The target is a toprim domain-containing protein from Bacteroides.

Target sequence: MDRRQSSVLVFEGFMDYLSYLALKKGQAVPDCVVLNSVANLPKAVDILRSYGQVCCFLDNDEAGRKAVEDIGRQCEKVIDKAVHYLPHKDLNEFLQERIKSSLADRTKLGQACG

Starting antibody Fv, numbered sequentially along each chain: VH: QVQLQQPGAELVKPGASVKLSCKASGYTFTKYYMNWVKQRPGQGLEWIGNVFPLAGSTNYNEKFKNKATLTVDTSSSTAYMQLSSLTSDDSAFYYCVRQDEKGFAYWGQGTLVTVSA VL: EIVMTQAAPSVPVTPGESVSISCRSSKSLLFLDNIYPLNWFLQRPGQSPQLLIYRASNRFSGVPDRFSGSGSETAFTLRTSRVEAEDVGVYYCMQDAEYPYTFGSGTKLELK

Predicted complex (target, then binder):
Amino acid sequence: MDRRQSSVLVFEGFMDYLSYLALKKGQAVPDCVVLNSVANLPKAVDILRSYGQVCCFLDNDEAGRKAVEDIGRQCEKVIDKAVHYLPHKDLNEFLQERIKSSLADRTKLGQACG
Amino acid sequence: QVQLQQPGAELVKPGASVKLSCKASGYTFTKYYMNWVKQRPGQGLEWIGNVFPLAGSTNYNEKFKNKATLTVDTSSSTAYMQLSSLTSDDSAFYYCVRQDEKGFAYWGQGTLVTVSA
Amino acid sequence: EIVMTQAAPSVPVTPGESVSISCRSSKSLLFLDNIYPLNWFLQRPGQSPQLLIYRASNRFSGVPDRFSGSGSETAFTLRTSRVEAEDVGVYYCMQDAEYPYTFGSGTKLELK
């Protein structure tokens, strides 16, 4: 199989990548690229172009939105995932909020049972 | 309270352009995508595109990329869609819709664009 | 682009019946953590679409609890129990998982 039929996930920061892995809970994951700053996008473009689609988990800020546009100009297919963690700036903030909410729900259930 | 205010109607001539407005209130305008949706009377819904106001960045449905231009004015919390080279096929309701992780929850009332000689 | 299919263009109903409306996507809509960006709308005559269900199974604020959504991957269902007269209209599914966002063609719920 060449990479043209597979996906790559692009994360802006290392903590976003760790958040993704935490949500996958050990399940198999696609190839991932961590930019560590959108300024490093030019170094990653050739790798990203080798995939059939690029799924972006970049920040909901000006630089992140412009980086998605830039990837879209240079890669065949781009899927922007950032809308799904609005209004949070990044995936890590979204995960922290989901974990906090889950713990609150378990506390309520425990109080009702106890 | 989230509100998206659109003018009710626009009457325009073939070949002309029109700029539709969507004034937002009740939330932080720059933090959410503003989407635009077309519906011809009695017909289904088509997504035109969106804009992220903080960055001014846009995404277009390929069908509309040469028809619609999406912009924002963050100082007035207003999104705009310009439709160019109007034909009768452009006669429709046009909705603005705010999007977040809860999907397309907040719709404007729509602007009916009528293209008539 | 993801094609959204609503196979039934209309469903005749009697008030008080339970009804289900189906929607299929040509590709999995999974985001993360079993979140599926799949919306259900009701459009009553002369009105804007009204969000009923987001993320496949979550009722939007103010939506009666007789509405529920279920499904995963590529197959989704909207169910309404004990249909009321105000439930008449056209029901649309829509995916906001990837661009371009796409709607189903609609299913009209109409009284017998």

The structures and effects described here come from computation, and none has been checked by measurement.

## Variant 1: Three loops

Heavy Y33L + heavy T58S + light P37F + light Y101F left predicted affinity essentially unchanged. Heavy L33 kept the tyrosine's packing against target V83 and L86 but could not make its hydrogen bonds to R65 and D80. Light F37 lay against target H84, as the proline had, and the other two positions hardly reached the target. Those hydrogen bonds may have been worth little, or a new salt bridge from light D33 to target K25 may have compensated. The starting design stayed.

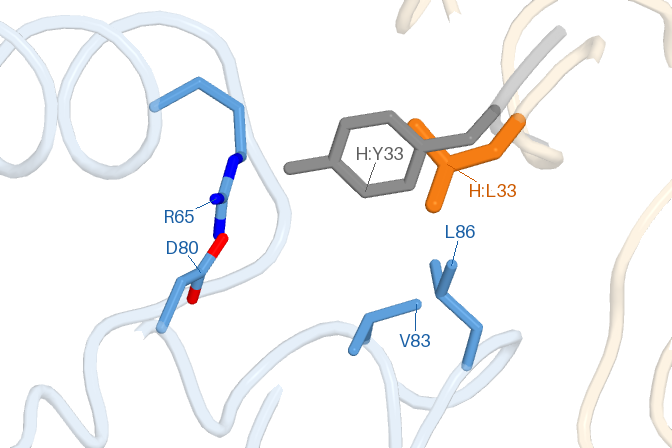
Heavy Y33L beside target R65, D80, V83 and L86, with the old side chain gray, the new one orange and the target blue. Each close-up shows one of several predicted models, with close polar atoms joined by dashes; the discussion ignores those that don't recur across predictions.

## Variant 2: Position 55 of each chain

With heavy A55D + light R55E, predicted affinity decreased sharply, and no reliable pose emerged. Heavy A55, in CDR-H2, had rested against target E62 and R65, so an aspartate may have been crowded or repelled by E62. Light R55 had hydrogen-bonded to the backbone of target H84. It also sat near target R98, which makes an acid look attractive, but the pair showed no such benefit.

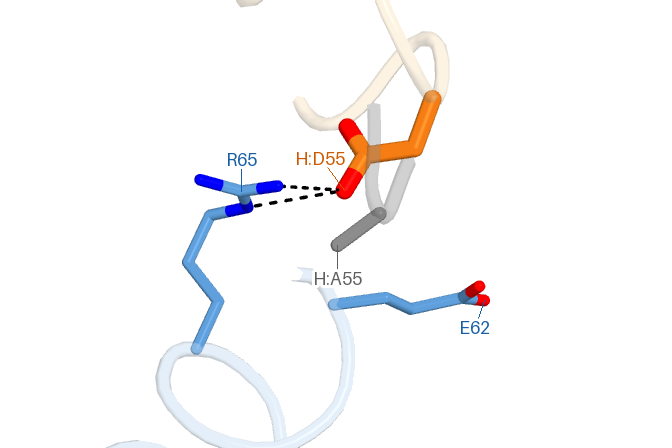
Heavy A55D with target E62 and R65.

## Variant 3: The edge of CDR-H2

Heavy S57N made no real difference to predicted affinity. The serine had only grazed target R65 and E69, while the longer asparagine packed against both. Extra contact with these flexible, charged side chains apparently added little, and the mutation was not kept.

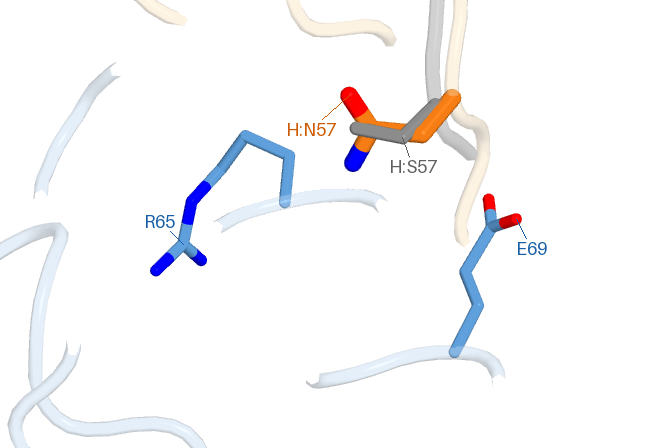
Heavy S57N with target R65 and E69.

## Variant 4: An arginine in CDR-L3

After light Y101R, predicted affinity held steady. Tyrosine and arginine alike only brushed target V83, which probably explains why such different chemistry was tolerated. Small packing gains elsewhere did not displace the starting design.

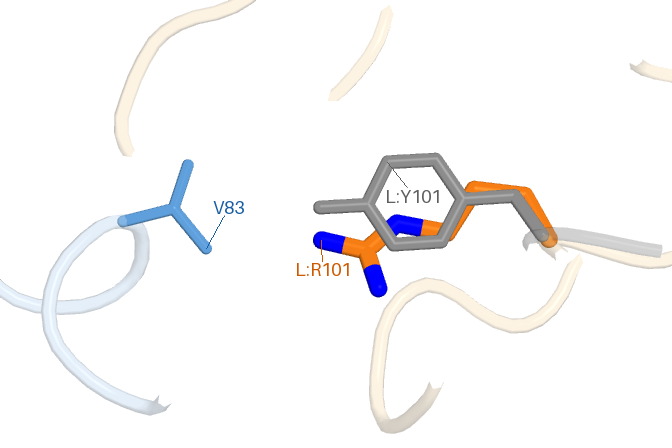
Light Y101R with target V83.

## Variant 5: Four leucines

Heavy Q99L + heavy E101L + light P37L + light A97L caused a large decrease in predicted affinity and left the pose uncertain. Heavy Q99 had packed against target V83 and light P37 against H84, with heavy E101 and light A97 loosely touching the same region. Leucine cannot form side-chain hydrogen bonds and may have suited this partly polar surface poorly, but no single mutation can be blamed.

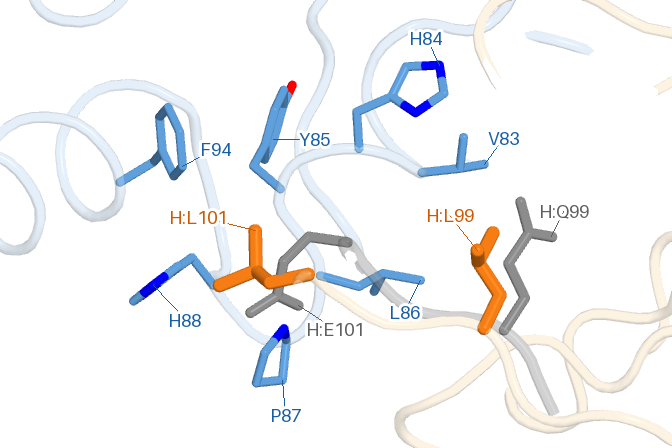
Heavy E101L and heavy Q99L with target V83 through H88 and F94.

## Variant 6: A proline in CDR-H1

Heavy Y33P increased predicted affinity and became the best design so far. The tyrosine had hydrogen-bonded to target R65 and D80 and packed against V83 and L86. Proline kept only the L86 contact, while heavy F52 now reached V83 and heavy Q99 lost it.

The lost bonds do not explain a gain. Proline may have stiffened the loop or made room for heavy F52, which would also fit the lack of improvement with the bulkier leucine in variant 1.

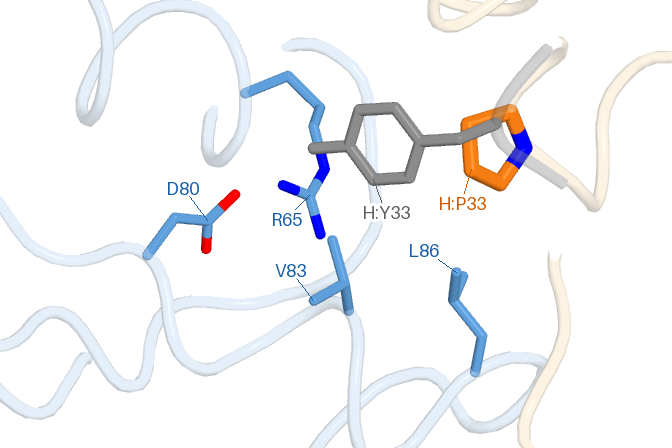
Heavy Y33P with target R65, D80, V83 and L86.

## Variant 7: Smaller residues in CDR-H2 and CDR-L1

Predicted affinity decreased with heavy F52N + light D33G. Heavy N52 still touched target R65 but lost the ring's contact with V83. Light D33 had packed against target L23 and formed a salt bridge with R98, whereas glycine offered only a backbone hydrogen bond to R98. Either loss could account for the decline, and both mutations were dropped.

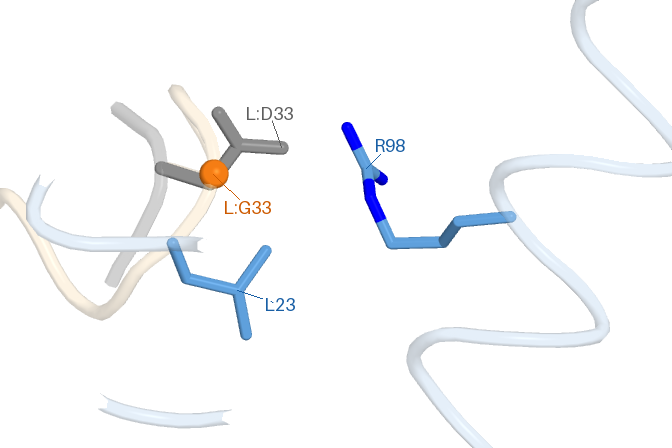
Light D33G with target L23 and R98.

## Variant 8: Charges in the CDR3 loops

Heavy E101K + light P37L + light D96S + light A97D brought an increase in predicted affinity. Heavy E101 had only skimmed the target. The lysine packed against target Y85, L86, H88 and F94, made a backbone-to-backbone hydrogen bond with L86, and hydrogen-bonded to H88. Its long, nonpolar stem and charged tip seem well matched to this mixed surface.

Light D97 traded the alanine's backbone hydrogen bond to target H84 for one to K81, and added a salt bridge with K81. Light S96 bonded to H84 through its backbone, and light L37 kept packing against it. The credit cannot be divided, and all four mutations joined heavy Y33P in the best design so far.

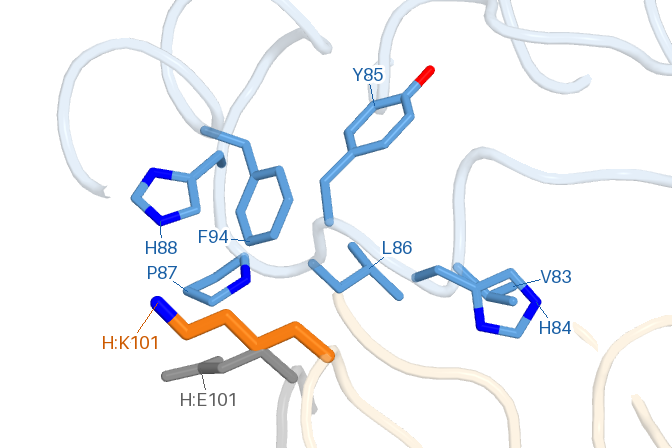
Heavy E101K with target V83 through H88 and F94.

## Variant 9: Four contact positions

For heavy F52L + light D33M + light L37P + light S96K, predicted affinity decreased steeply and no dependable pose was found. The mutations removed the heavy F52 ring from target R65 and V83, and the light D33 charge from target R98. They also altered two residues touching target H84, placing a lysine next to the light D97 that paired with target K81. Without a pose, the cause remained unclear.

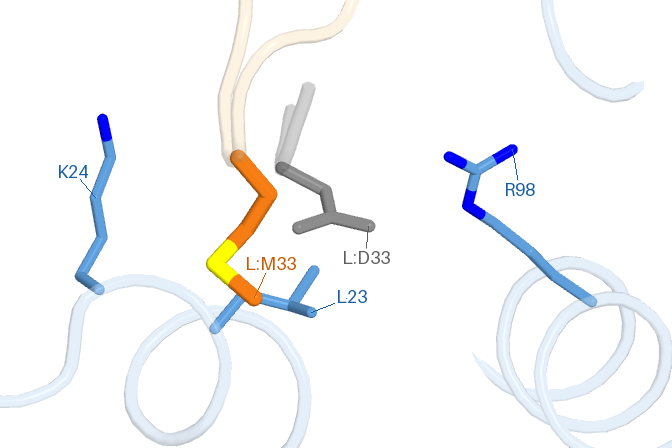
Light D33M with target L23, K24 and R98, with the variant overlaid on the earlier design's pose.

## Variant 10: Position 101 of each chain

Heavy K101R + light Y101H decreased predicted affinity. Arginine preserved the charge, the packing against target Y85 and L86, and the backbone bond to L86. It also touched H84, but lost H88 and F94. Light position 101 went from faint contact to no lasting contact and had tolerated change before, so the arginine was the likelier cause. Positive charge alone seemed insufficient.

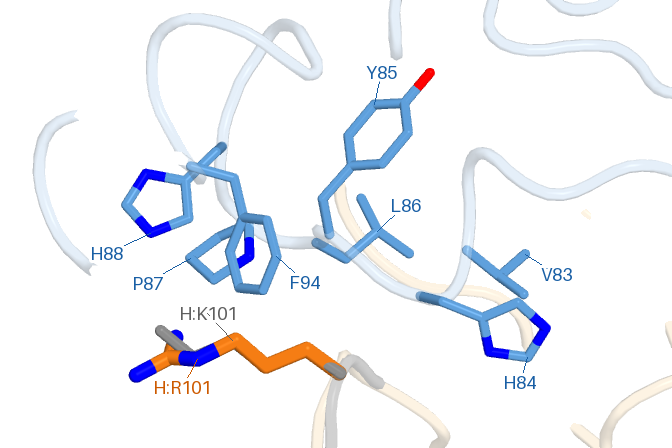
Heavy K101R with target V83 through H88 and F94.

## Variant 11: CDR-H1 and CDR-H3

A large decrease in predicted affinity followed heavy P33I + heavy Q99R. Both gained contacts: heavy I33 added target V83 to L86, and heavy R99 kept V83 while hydrogen-bonding to H84. However, heavy Y32 and K101 stopped packing against target L86, and light D97 shifted its backbone bond from target K81 to H84. The larger side chains may have pushed their neighbors out of position.

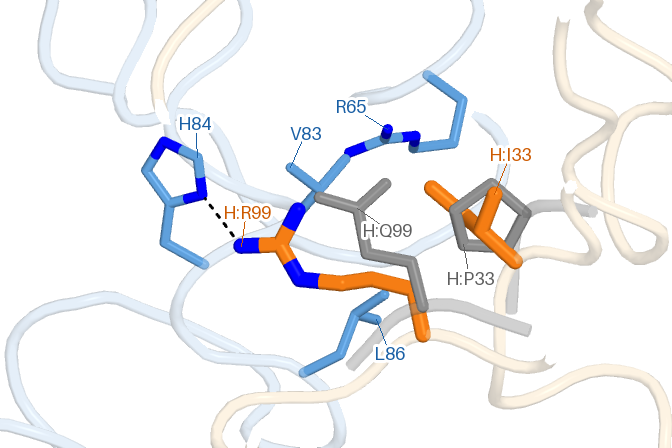
Heavy Q99R and heavy P33I with target R65, V83, H84 and L86.

## Variant 12: A glutamate and a tryptophan

Heavy F52E + heavy K101W decreased predicted affinity by a wide margin. Heavy E52 formed a salt bridge with target R65 but gave up the packing against V83. Heavy W101 only skimmed target V83 through P87, losing the lysine's hydrogen bonds and its reach to H88 and F94. The rigid ring probably could not follow the lysine's path, though either mutation may have contributed.

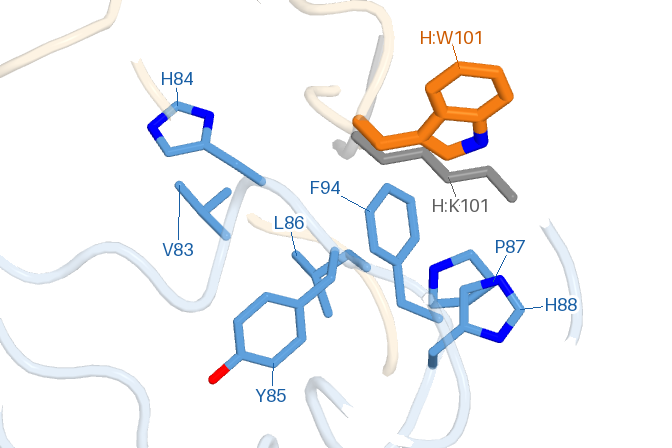
Heavy K101W with target V83 through H88 and F94.

## Variant 13: A larger ring in CDR-H2

Predicted affinity stayed about level with heavy F52W. Tryptophan retained the contacts with target R65 and V83 and added L86, while light D33 lost its salt bridge with target R98. The site appeared to accept a larger aromatic residue without a net reward, so phenylalanine stayed.

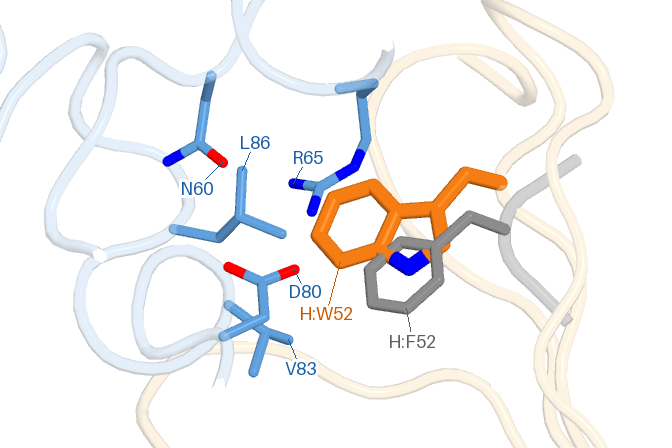
Heavy F52W with target N60, R65, D80, V83 and L86.

## Variant 14: An isoleucine and a serine

With heavy L54I + light L37S, predicted affinity increased. Heavy L54 had packed against target E62; isoleucine reached D61 as well, and neighboring heavy A55 settled against target E62 and K66. Light S37 replaced packing against target H84 with a hydrogen bond, and light D97 also bonded to H84, although light S96 no longer did.

Small polar partners may suit this histidine's ring, but the two mutations were not tested apart. Both were carried into the new best design so far.

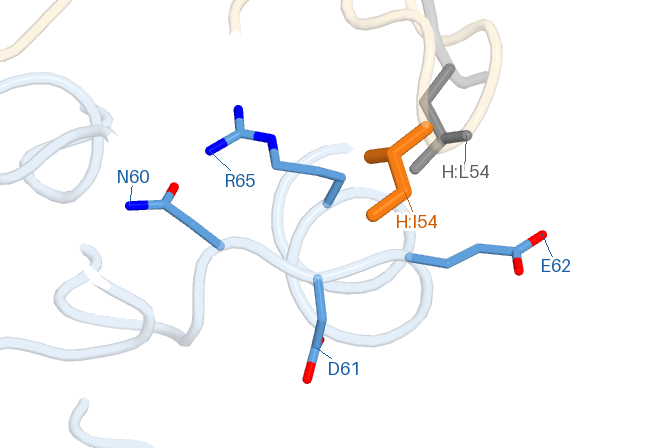
Heavy L54I with target N60, D61, E62 and R65.

## Variant 15: Two peripheral positions

Heavy S57T + light Y36D had no clear effect on predicted affinity. Threonine packed against target K66 and E69, where serine had only grazed R65 and E69. Neither residue at light position 36 held a contact. Light Y99 gained a hydrogen bond to target D80 while CDR-L1 lost some contacts, perhaps an even trade. Neither mutation was kept.

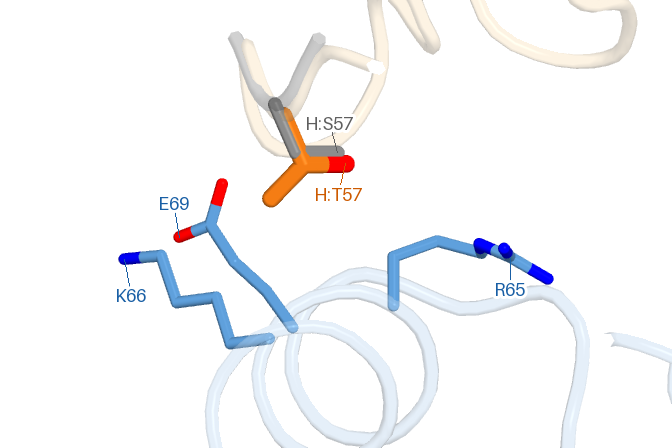
Heavy S57T with target R65, K66 and E69.

## The resulting design

Variant 14 was the best overall, with a confidently modelled interface and a large increase in predicted affinity over the start. It carried heavy Y33P + heavy L54I + heavy E101K + light P37S + light D96S + light A97D.

Final sequences: VH: QVQLQQPGAELVKPGASVKLSCKASGYTFTKYPMNWVKQRPGQGLEWIGNVFPIAGSTNYNEKFKNKATLTVDTSSSTAYMQLSSLTSDDSAFYYCVRQDKKGFAYWGQGTLVTVSA VL: EIVMTQAAPSVPVTPGESVSISCRSSKSLLFLDNIYSLNWFLQRPGQSPQLLIYRASNRFSGVPDRFSGSGSETAFTLRTSRVEAEDVGVYYCMQSDEYPYTFGSGTKLELK

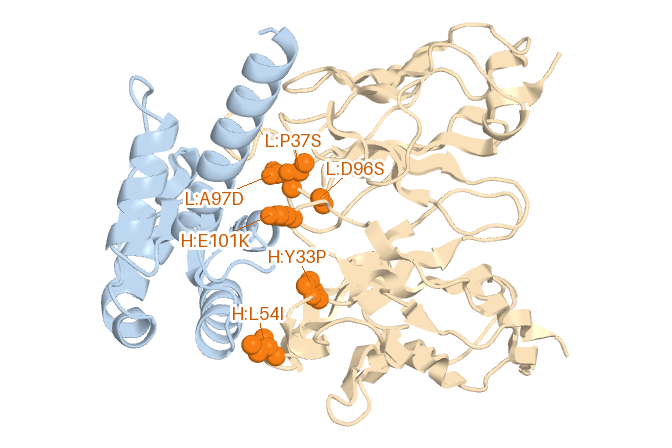
The whole final complex, with the target pale blue, the binder pale orange and the side chains that differ from the start as orange spheres.

## What this target wants

The predictions favor a binder centered on target K81 through H88. Lysine at heavy 101 lay along Y85, L86, H88 and F94, and in the final design formed a salt bridge with E97. Proline suited heavy 33, beside target L86, and was the only mutation to improve the design alone. Heavy 52 appeared to need an aromatic ring against target R65 and V83, with isoleucine at heavy 54 and alanine at heavy 55 near target D61, E62 and K66.

On the light chain, the favored design gave target H84 polar partners in S37 and D97. Acidic light D33, D97 and E98 paired with target R98, K81 and K77, respectively. Light F31, L32 and I35, never varied, supplied hydrophobic packing against target F57, Y20, L23, L91 and F94.

The predictions argue against bulkier residues at heavy 101, nonaromatic residues at heavy 52, enlarging heavy 33 and 99 together, and removing the acid at light 33, though all these warnings rest on combined mutations. Changes at heavy 57 and light 101 offered little.